The target was a bacterial YCII-related domain-containing protein.

Target sequence: MKFLCIYKSSKPEGTPPTQREMAEMGKLIEESVKSGILISTEGCLPSAKGARVRLSSGKFTVTDGPFTESKEIVGGFALIRANSKEEAIEHTKDFLKIAGDGETEVRQIFEPTDFVAPGSEPNHESLVSQWTGESEED

Starting minibinder: SEEEHEQVKENLKIALPFYRKAKREGHLRLLLALIKTFKAMIFPWLMANPVPPEVQREADEFLRLVREAEEAEAAEQQ

Structure prediction before any mutation:
């Protein structure tokens, strides 16, 4: 199973990490990649470089950063592999102990096998091949 | 502040051994994950503050390793 983990920090943007936070995060990343838990990760530039776009009742609203009124701001995300939501939550706790005050939203990624109806024959190879086809590149 | 300058300089020094180990092991996925994570931790400060030359030199070495790793990833994706 794969989970999208979106980290939202409540710390002020631009706060440099401590030396301990850097070292502990480096170890966590090493362990998570080598164990196969961490598939990919990206960090965000400060919210001053971003915007929020909302559609509500057919009307668009665009709010440029920085998001100074927000208590929590997305700092980054990770795609992780875990055998259950509970396991994904435990890995997320390990991350938050280092990353600091905030919230991580943990969402299971939709996978081709999630379409298998009760009592039907799975066709997992054909669906995966079609979704990961090379025609999406270039 | 001078205290923040020293903290960032020390953070860059802590990050470099992780990169060198991952590069020495040929572990590109680990190198990229480390780069993306550490960049997110320190880059917001670097963008918001004037940087003294000694901190800039440490940051330039880090950025050179980042560029090398990103180029290697792009080449494997071709």
């Amino acid at each position: 199973m794969k989970f999208l983990c979106i980290y939202k920090s409540s710390k002020p943007e631009g706060t440099p990490p401590t030396q301990r936070e850097m070292a502990e995060m480096g170890k966590l990343i090493e362990e998570s990649v080598k164990s196969g838990i961490l598939i990919s990760t990206e960090g965000c530039l400060p919210s001053a470089k971003g915007a929020r776009v909302r559609l509500s009742s057919g009307k668009f609203t665009v709010t440029d950063g920085p998001f100074t009124e927000s208590k929590e701001i997305v700092g980054g995300f990770a795609l992780i592999r875990a055998n259950s939501k509970e396991e994904a939550i435990e890995h997320t706790k390990d991350f938050l102990k280092i990353a600091g005050d905030g919230e991580t939203e943990v969402r299971q990624i939709f996978e081709p096998t999630d379409f298998v109806a009760p009592g039907s024959e799975p066709n997992h190879e054909s669906l995966v091949s079609q979704w990961t086809g090379e025609s999406e590149e270039d | 502040s001078e205290e923040e300058h020293e903290q960032v300089k020390e953070n860059l020094k802590i990050a470099l051994p992780f990169y060198r180990k991952a590069k020495r092991e040929g572990h590109l996925r680990l190198l990229l994950a480390l780069i993306k994570t550490f960049k997110a931790m320190i880059f917001p400060w670097l963008m918001a503050n004037p940087v003294p030359p000694e901190v800039q030199r440490e940051a330039d070495e880090f950025l050179r390793l980042v560029r090398e790793a990103e180029e290697a990833e792009a080449a494997e994706q071709q």

All structures and binding effects described here were computed, and none was tested by experiment.

## Round 1: position 19

Phenylalanine in place of the binder's Tyr19 was computed to be favorable and was carried forward. Neither ring at this first-helix position kept contact with the target, so the benefit of removing the hydroxyl was presumably indirect. Elsewhere, binder Arg29 gained a hydrogen bond to the backbone of target Ile39.

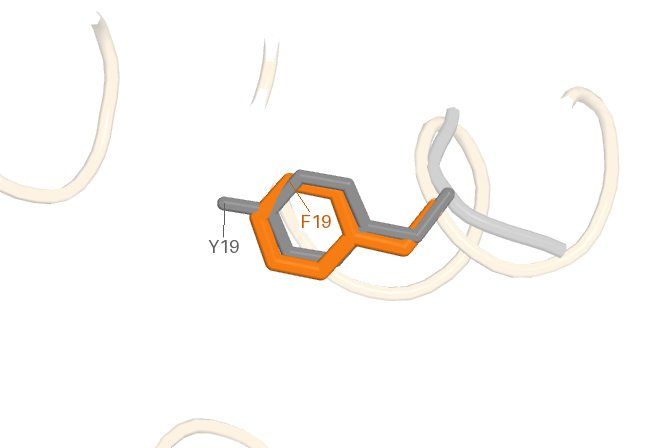
Phenylalanine in place of Tyr19, with the old side chain gray and the new one orange; target residues, blue in the close-ups, are too distant to appear here. Each close-up shows one of several predicted models, with close polar atoms joined by dashes; the text follows the consensus of the predictions, so the two can differ.

## Round 2: position 33

With glutamate in place of Ala33, in the binder's second helix, predicted binding was weaker, and the mutation was dropped. Alanine had only grazed the target's Ile29, Val33, Leu38 and Thr41. Glutamate pressed against target Val33 and Ser40 and hydrogen-bonded to the Thr41 backbone, while binder Phe18 lost touch with target Glu30. The new bond probably could not repay the cost of putting a larger, charged group in a mostly nonpolar spot.

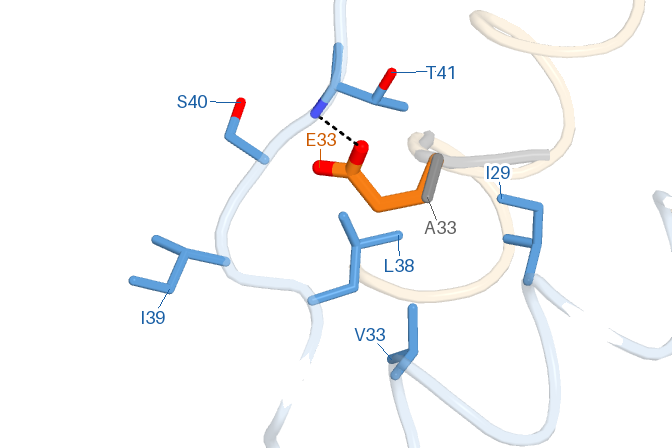
Glutamate in place of Ala33, beside target Ile29, Val33, Leu38, Ile39, Ser40 and Thr41.

## Round 3: positions 16 and 42

Glutamine in place of Leu16 and leucine in place of Ile42 were together predicted to be beneficial, and both were kept. Binder position 16 stayed off the interface. In the second helix, isoleucine had met only target Met22, whereas leucine also reached target Pro17. Binder Trp45 picked up target Gly14, and binder Asn11 stopped nestling against that proline. Neither mutation could be credited individually.

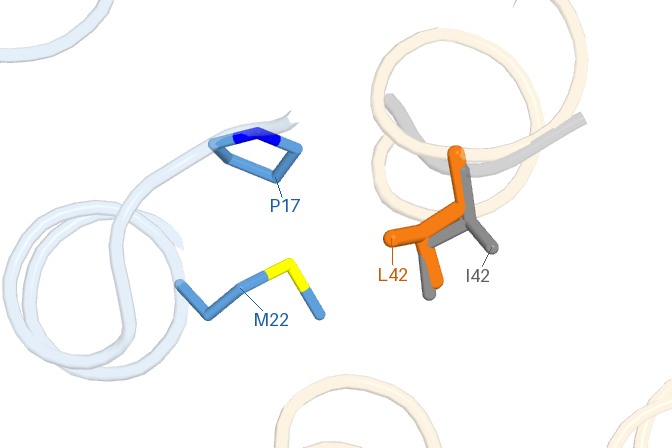
Leucine in place of Ile42, with target Pro17 and Met22.

## Round 4: position 41

Glutamate in place of the binder's Met41 was predicted to be severely damaging and was discarded. The methionine had extended from the second helix to the target's Pro17, Glu21, Met22 and Met25, and glutamate retained only the proline. The likely problem was losing nonpolar contact with the target's methionines while bringing a negative charge near its Glu21.

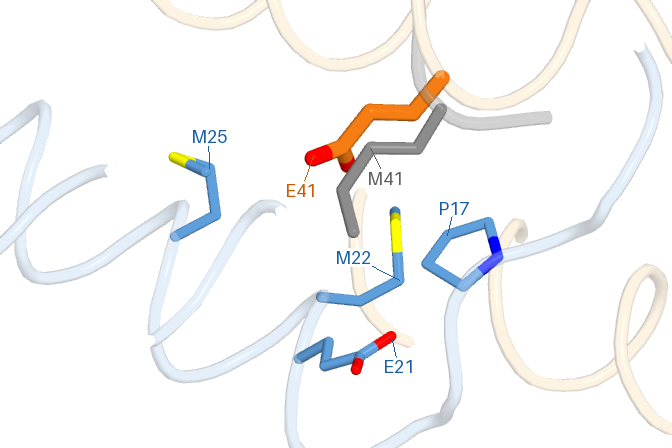
Glutamate in place of Met41, among target Pro17, Glu21, Met22 and Met25.

## Round 5: positions 36 and 47

Tyrosine in place of Lys36, combined with glutamine in place of Met47, made predicted binding much weaker, so neither was kept. The binder's lysine had lain along target Thr41 and Glu42, forming a salt bridge with the latter. Uncharged tyrosine still touched Glu42 but lost the bridge. Binder Met47 had rested on the target's Leu45, Pro46 and Lys49, while the more polar glutamine merely brushed Leu45 and Lys49. Either loss, or both, could have been responsible.

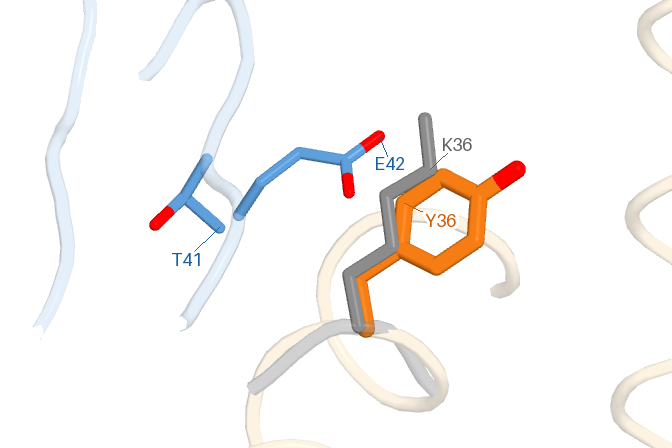
Tyrosine in place of Lys36, near target Thr41 and Glu42, with the old binder superimposed on the new pose.

## Round 6: position 17

Glycine in place of the binder's Pro17 was predicted to be advantageous and joined the best design so far. Neither residue engaged the target. Proline disrupts helical hydrogen bonding, so its removal may have let the first helix settle differently. Binder Lys21 no longer sat near the similarly charged target Lys34, but binder Ile14 lost target Ala23 and binder Met41 lost target Glu21. These shifts did not clearly explain the gain.

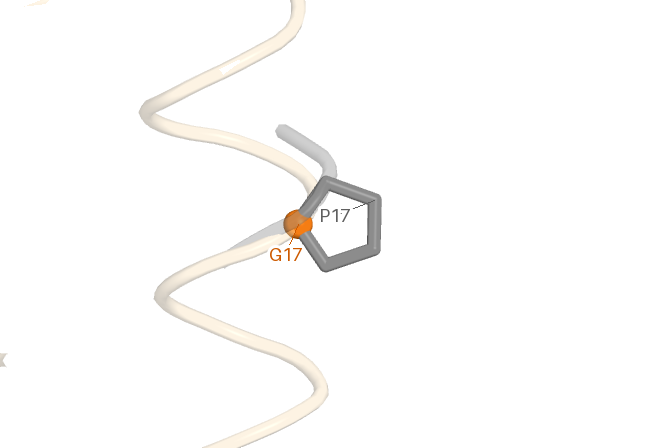
Glycine in place of binder Pro17, with no target residue close enough to draw.

## Round 7: position 41

Leucine in place of Met41 was predicted to be neutral, and the binder kept its methionine. Leucine gave up target Pro17 but held on to target Met22 and Met25. Set beside the glutamate result, this suggested that nonpolar contact with those methionines mattered more than the exact side chain.

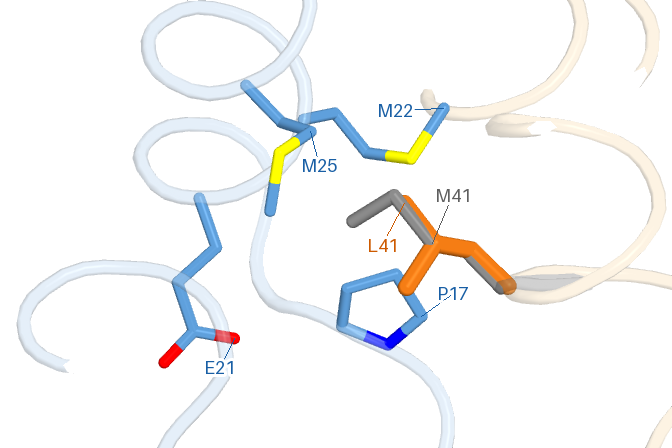
Leucine in place of Met41, with target Pro17, Glu21, Met22 and Met25.

## Round 8: position 37

Predicted binding was essentially unchanged with alanine in place of the binder's Thr37, and threonine stayed. It had touched target Met25 and Ile29 from the second helix, whereas alanine reached only Ile29. A methyl group apparently sufficed here.

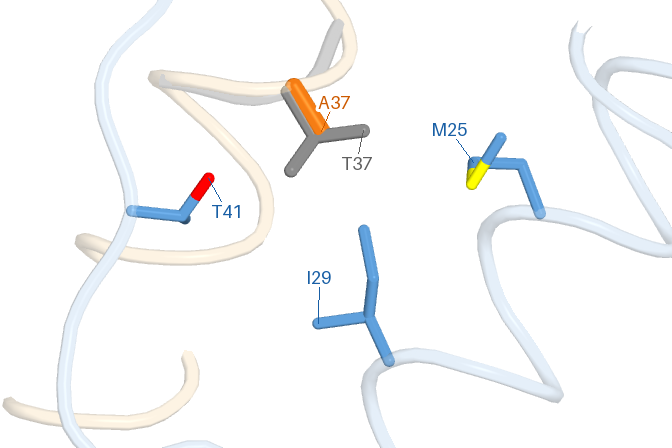
Alanine in place of Thr37, near target Met25, Ile29 and Thr41.

## Round 9: position 42

Isoleucine in place of Leu42, restoring the binder's original residue, was predicted to be tolerated, though it was not adopted. Contact with target Pro17 disappeared while that with Met22 remained. Leucine's extra reach therefore seemed dispensable in this background, which cautioned against crediting it for the gain in round 3.

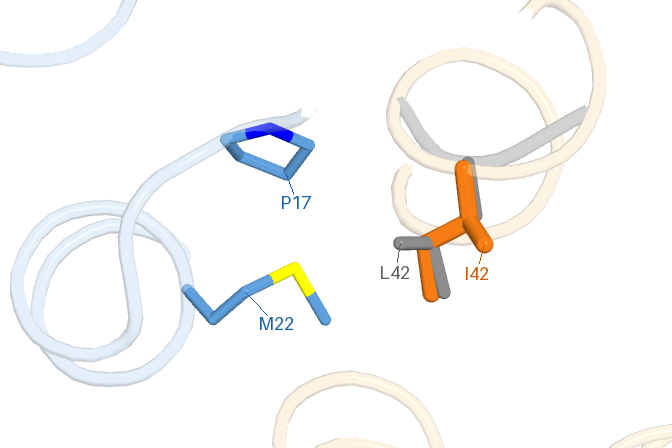
Isoleucine in place of Leu42, beside target Pro17 and Met22.

## Round 10: position 27

Glutamine in place of His27 was computed to make little difference and was set aside. From a binder loop, histidine had skimmed target Val33 and Lys34, and glutamine skimmed only Lys34. Such a peripheral position probably had little to lose.

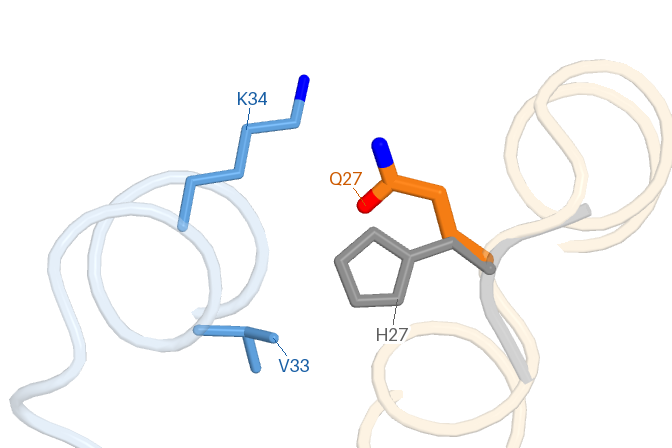
Glutamine in place of His27, near target Val33 and Lys34.

## Round 11: positions 29 and 42

Alanine in place of Arg29, together with valine in place of Leu42, left predicted binding about the same, and neither was retained. The arginine, in the binder's second helix, had been hydrogen-bonding to the backbone of target Leu38 and Ile39, which alanine could not reach. Valine lost target Pro17 but, like leucine and isoleucine, still met Met22.

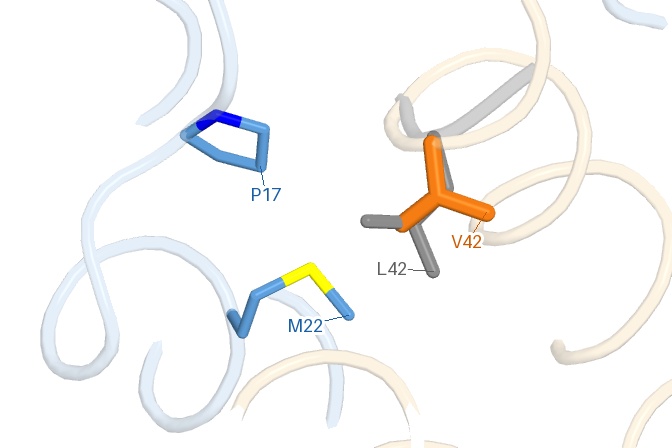
Valine in place of Leu42, with target Pro17 and Met22.

## Round 12: position 45

Tyrosine in place of the binder's Trp45 was predicted to be neutral, so tryptophan remained. The larger ring had covered Gly14 and Pro16 in a target loop, and tyrosine covered only Pro16. Aromatic rings sit well against proline, which may have been why either served.

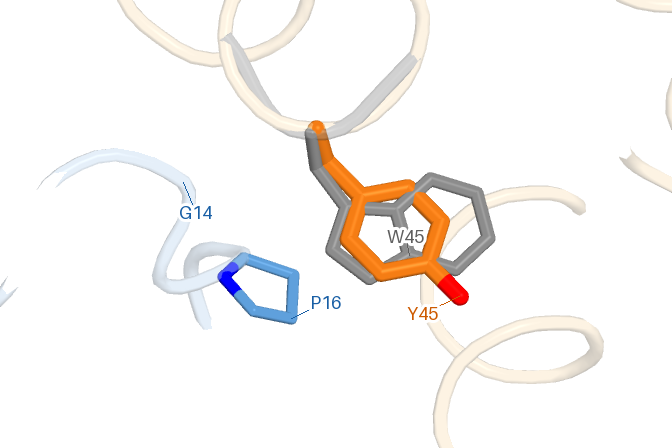
Tyrosine in place of Trp45, beside target Gly14 and Pro16.

## Round 13: positions 4 and 21

Aspartate in place of Glu4 and arginine in place of Lys21 were jointly predicted to be tolerated, but were not carried forward. Both of these first-helix mutations preserved charge. The shorter aspartate lost a faint contact with target Pro16, and arginine maintained the salt bridge to target Glu30.

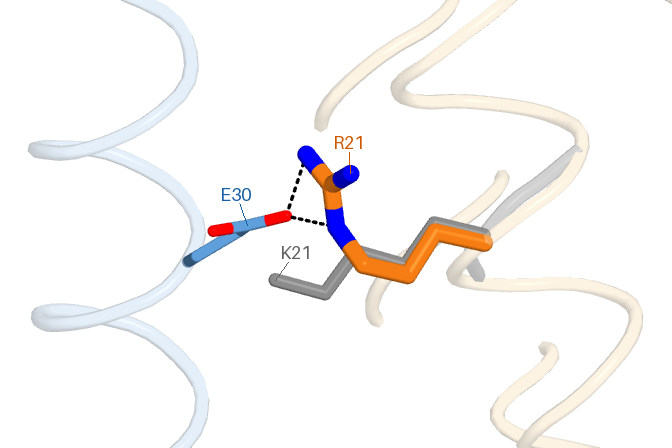
Arginine in place of Lys21, with target Glu30.

## Round 14: positions 29 and 34

With lysine in place of Arg29 and glutamine in place of Leu34, predicted binding hardly moved, and the best design so far stood. Lysine lost the arginine's backbone hydrogen bonds. Glutamine preserved leucine's contacts with target Gly26 and Ile29 and added a hydrogen bond to the Gly26 backbone, perhaps offsetting its polarity. Like charges also drew together, binder Lys21 with target Lys34 and binder Glu25 with target Glu30, so opposing effects may have cancelled.

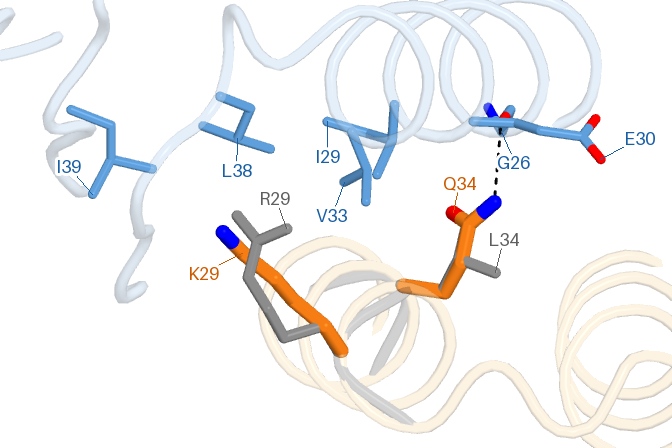
Glutamine in place of Leu34 and lysine in place of Arg29, with target Gly26, Ile29, Glu30, Val33, Leu38 and Ile39.

## Round 15: position 25

Alanine in place of the binder's Glu25 was predicted to be neutral and was not kept. It removed a salt bridge from the first helix to target Lys34. Ion pairs exposed to water often contribute little, and this may have been one.

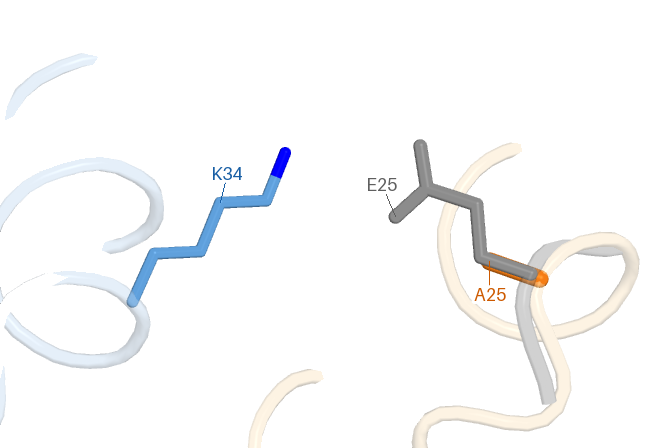
Alanine in place of Glu25, near target Lys34.

## Round 16: position 29

Valine in place of Arg29 had no appreciable effect on predicted binding, and the binder retained arginine. Valine lightly touched target Val33 and made no hydrogen bonds to Leu38 or Ile39. Tested alone, this mutation was the clearest sign that those bonds were optional.

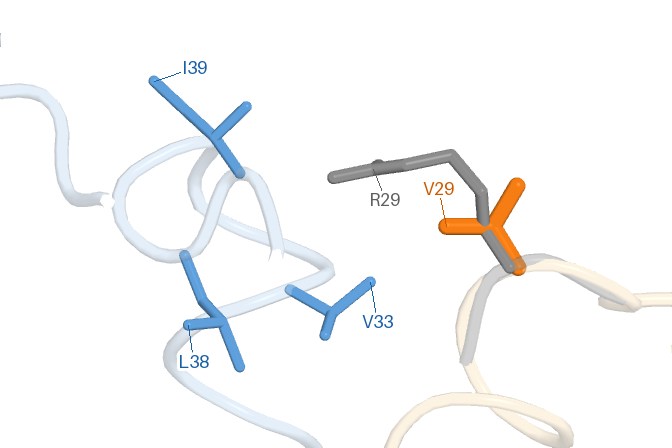
Valine in place of Arg29, with target Val33, Leu38 and Ile39.

## Round 17: positions 19 and 76

Methionine in place of Phe19, paired with alanine in place of Glu76, was computed to be neutral, and neither was adopted. These positions, in the binder's first and third helices, had no lasting contact with the target before or after.

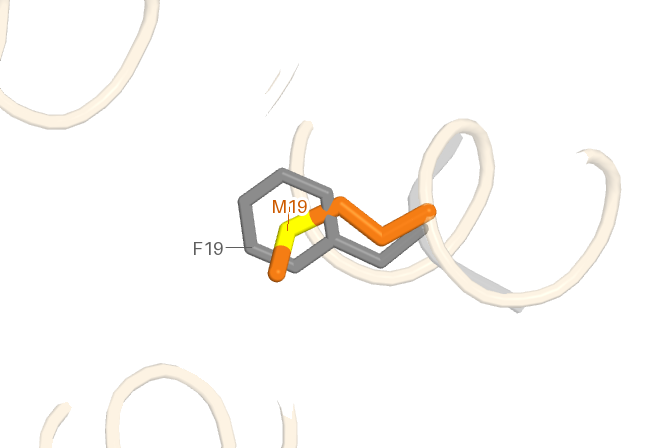
Methionine in place of Phe19, with no target residue close enough to draw.

## The final design

The best design overall came from round 6 and carried Gln16, Gly17, Phe19 and Leu42. Its predicted binding was much stronger than the starting design's, with a confidently modeled interface, although Leu42 was the only new residue touching the target.

Final sequence: SEEEHEQVKENLKIAQGFFRKAKREGHLRLLLALIKTFKAMLFPWLMANPVPPEVQREADEFLRLVREAEEAEAAEQQ

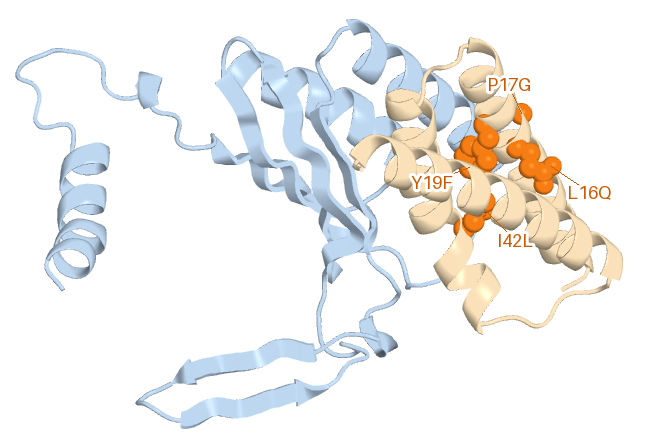
The final complex, with the target pale blue, the binder pale orange and side chains that differ from the start as orange spheres.

The predictions favored nonpolar coverage of the target helix bearing Met22, Met25, Gly26 and Ile29. Binder position 41 needed a hydrophobic side chain, with methionine or leucine serving, while position 42 accepted leucine, isoleucine or valine. Binder Ile14, Phe18, Leu30 and Phe38 also lined this helix, and Gln7 and Asn11 hydrogen-bonded to the backbone of target Pro17, though none of these was tested by mutation.

Around that core, the models supported a small residue at binder position 33, an aromatic ring at 45 against target Pro16, and a positive charge at 21 facing target Glu30. Binder positions 25, 27, 29 and 37 were forgiving, and first-helix positions away from the target were worth varying. The predictions argued against glutamate at binder positions 33 and 41, and against giving up both Lys36, which paired with target Glu42, and Met47, which lay against target Pro46.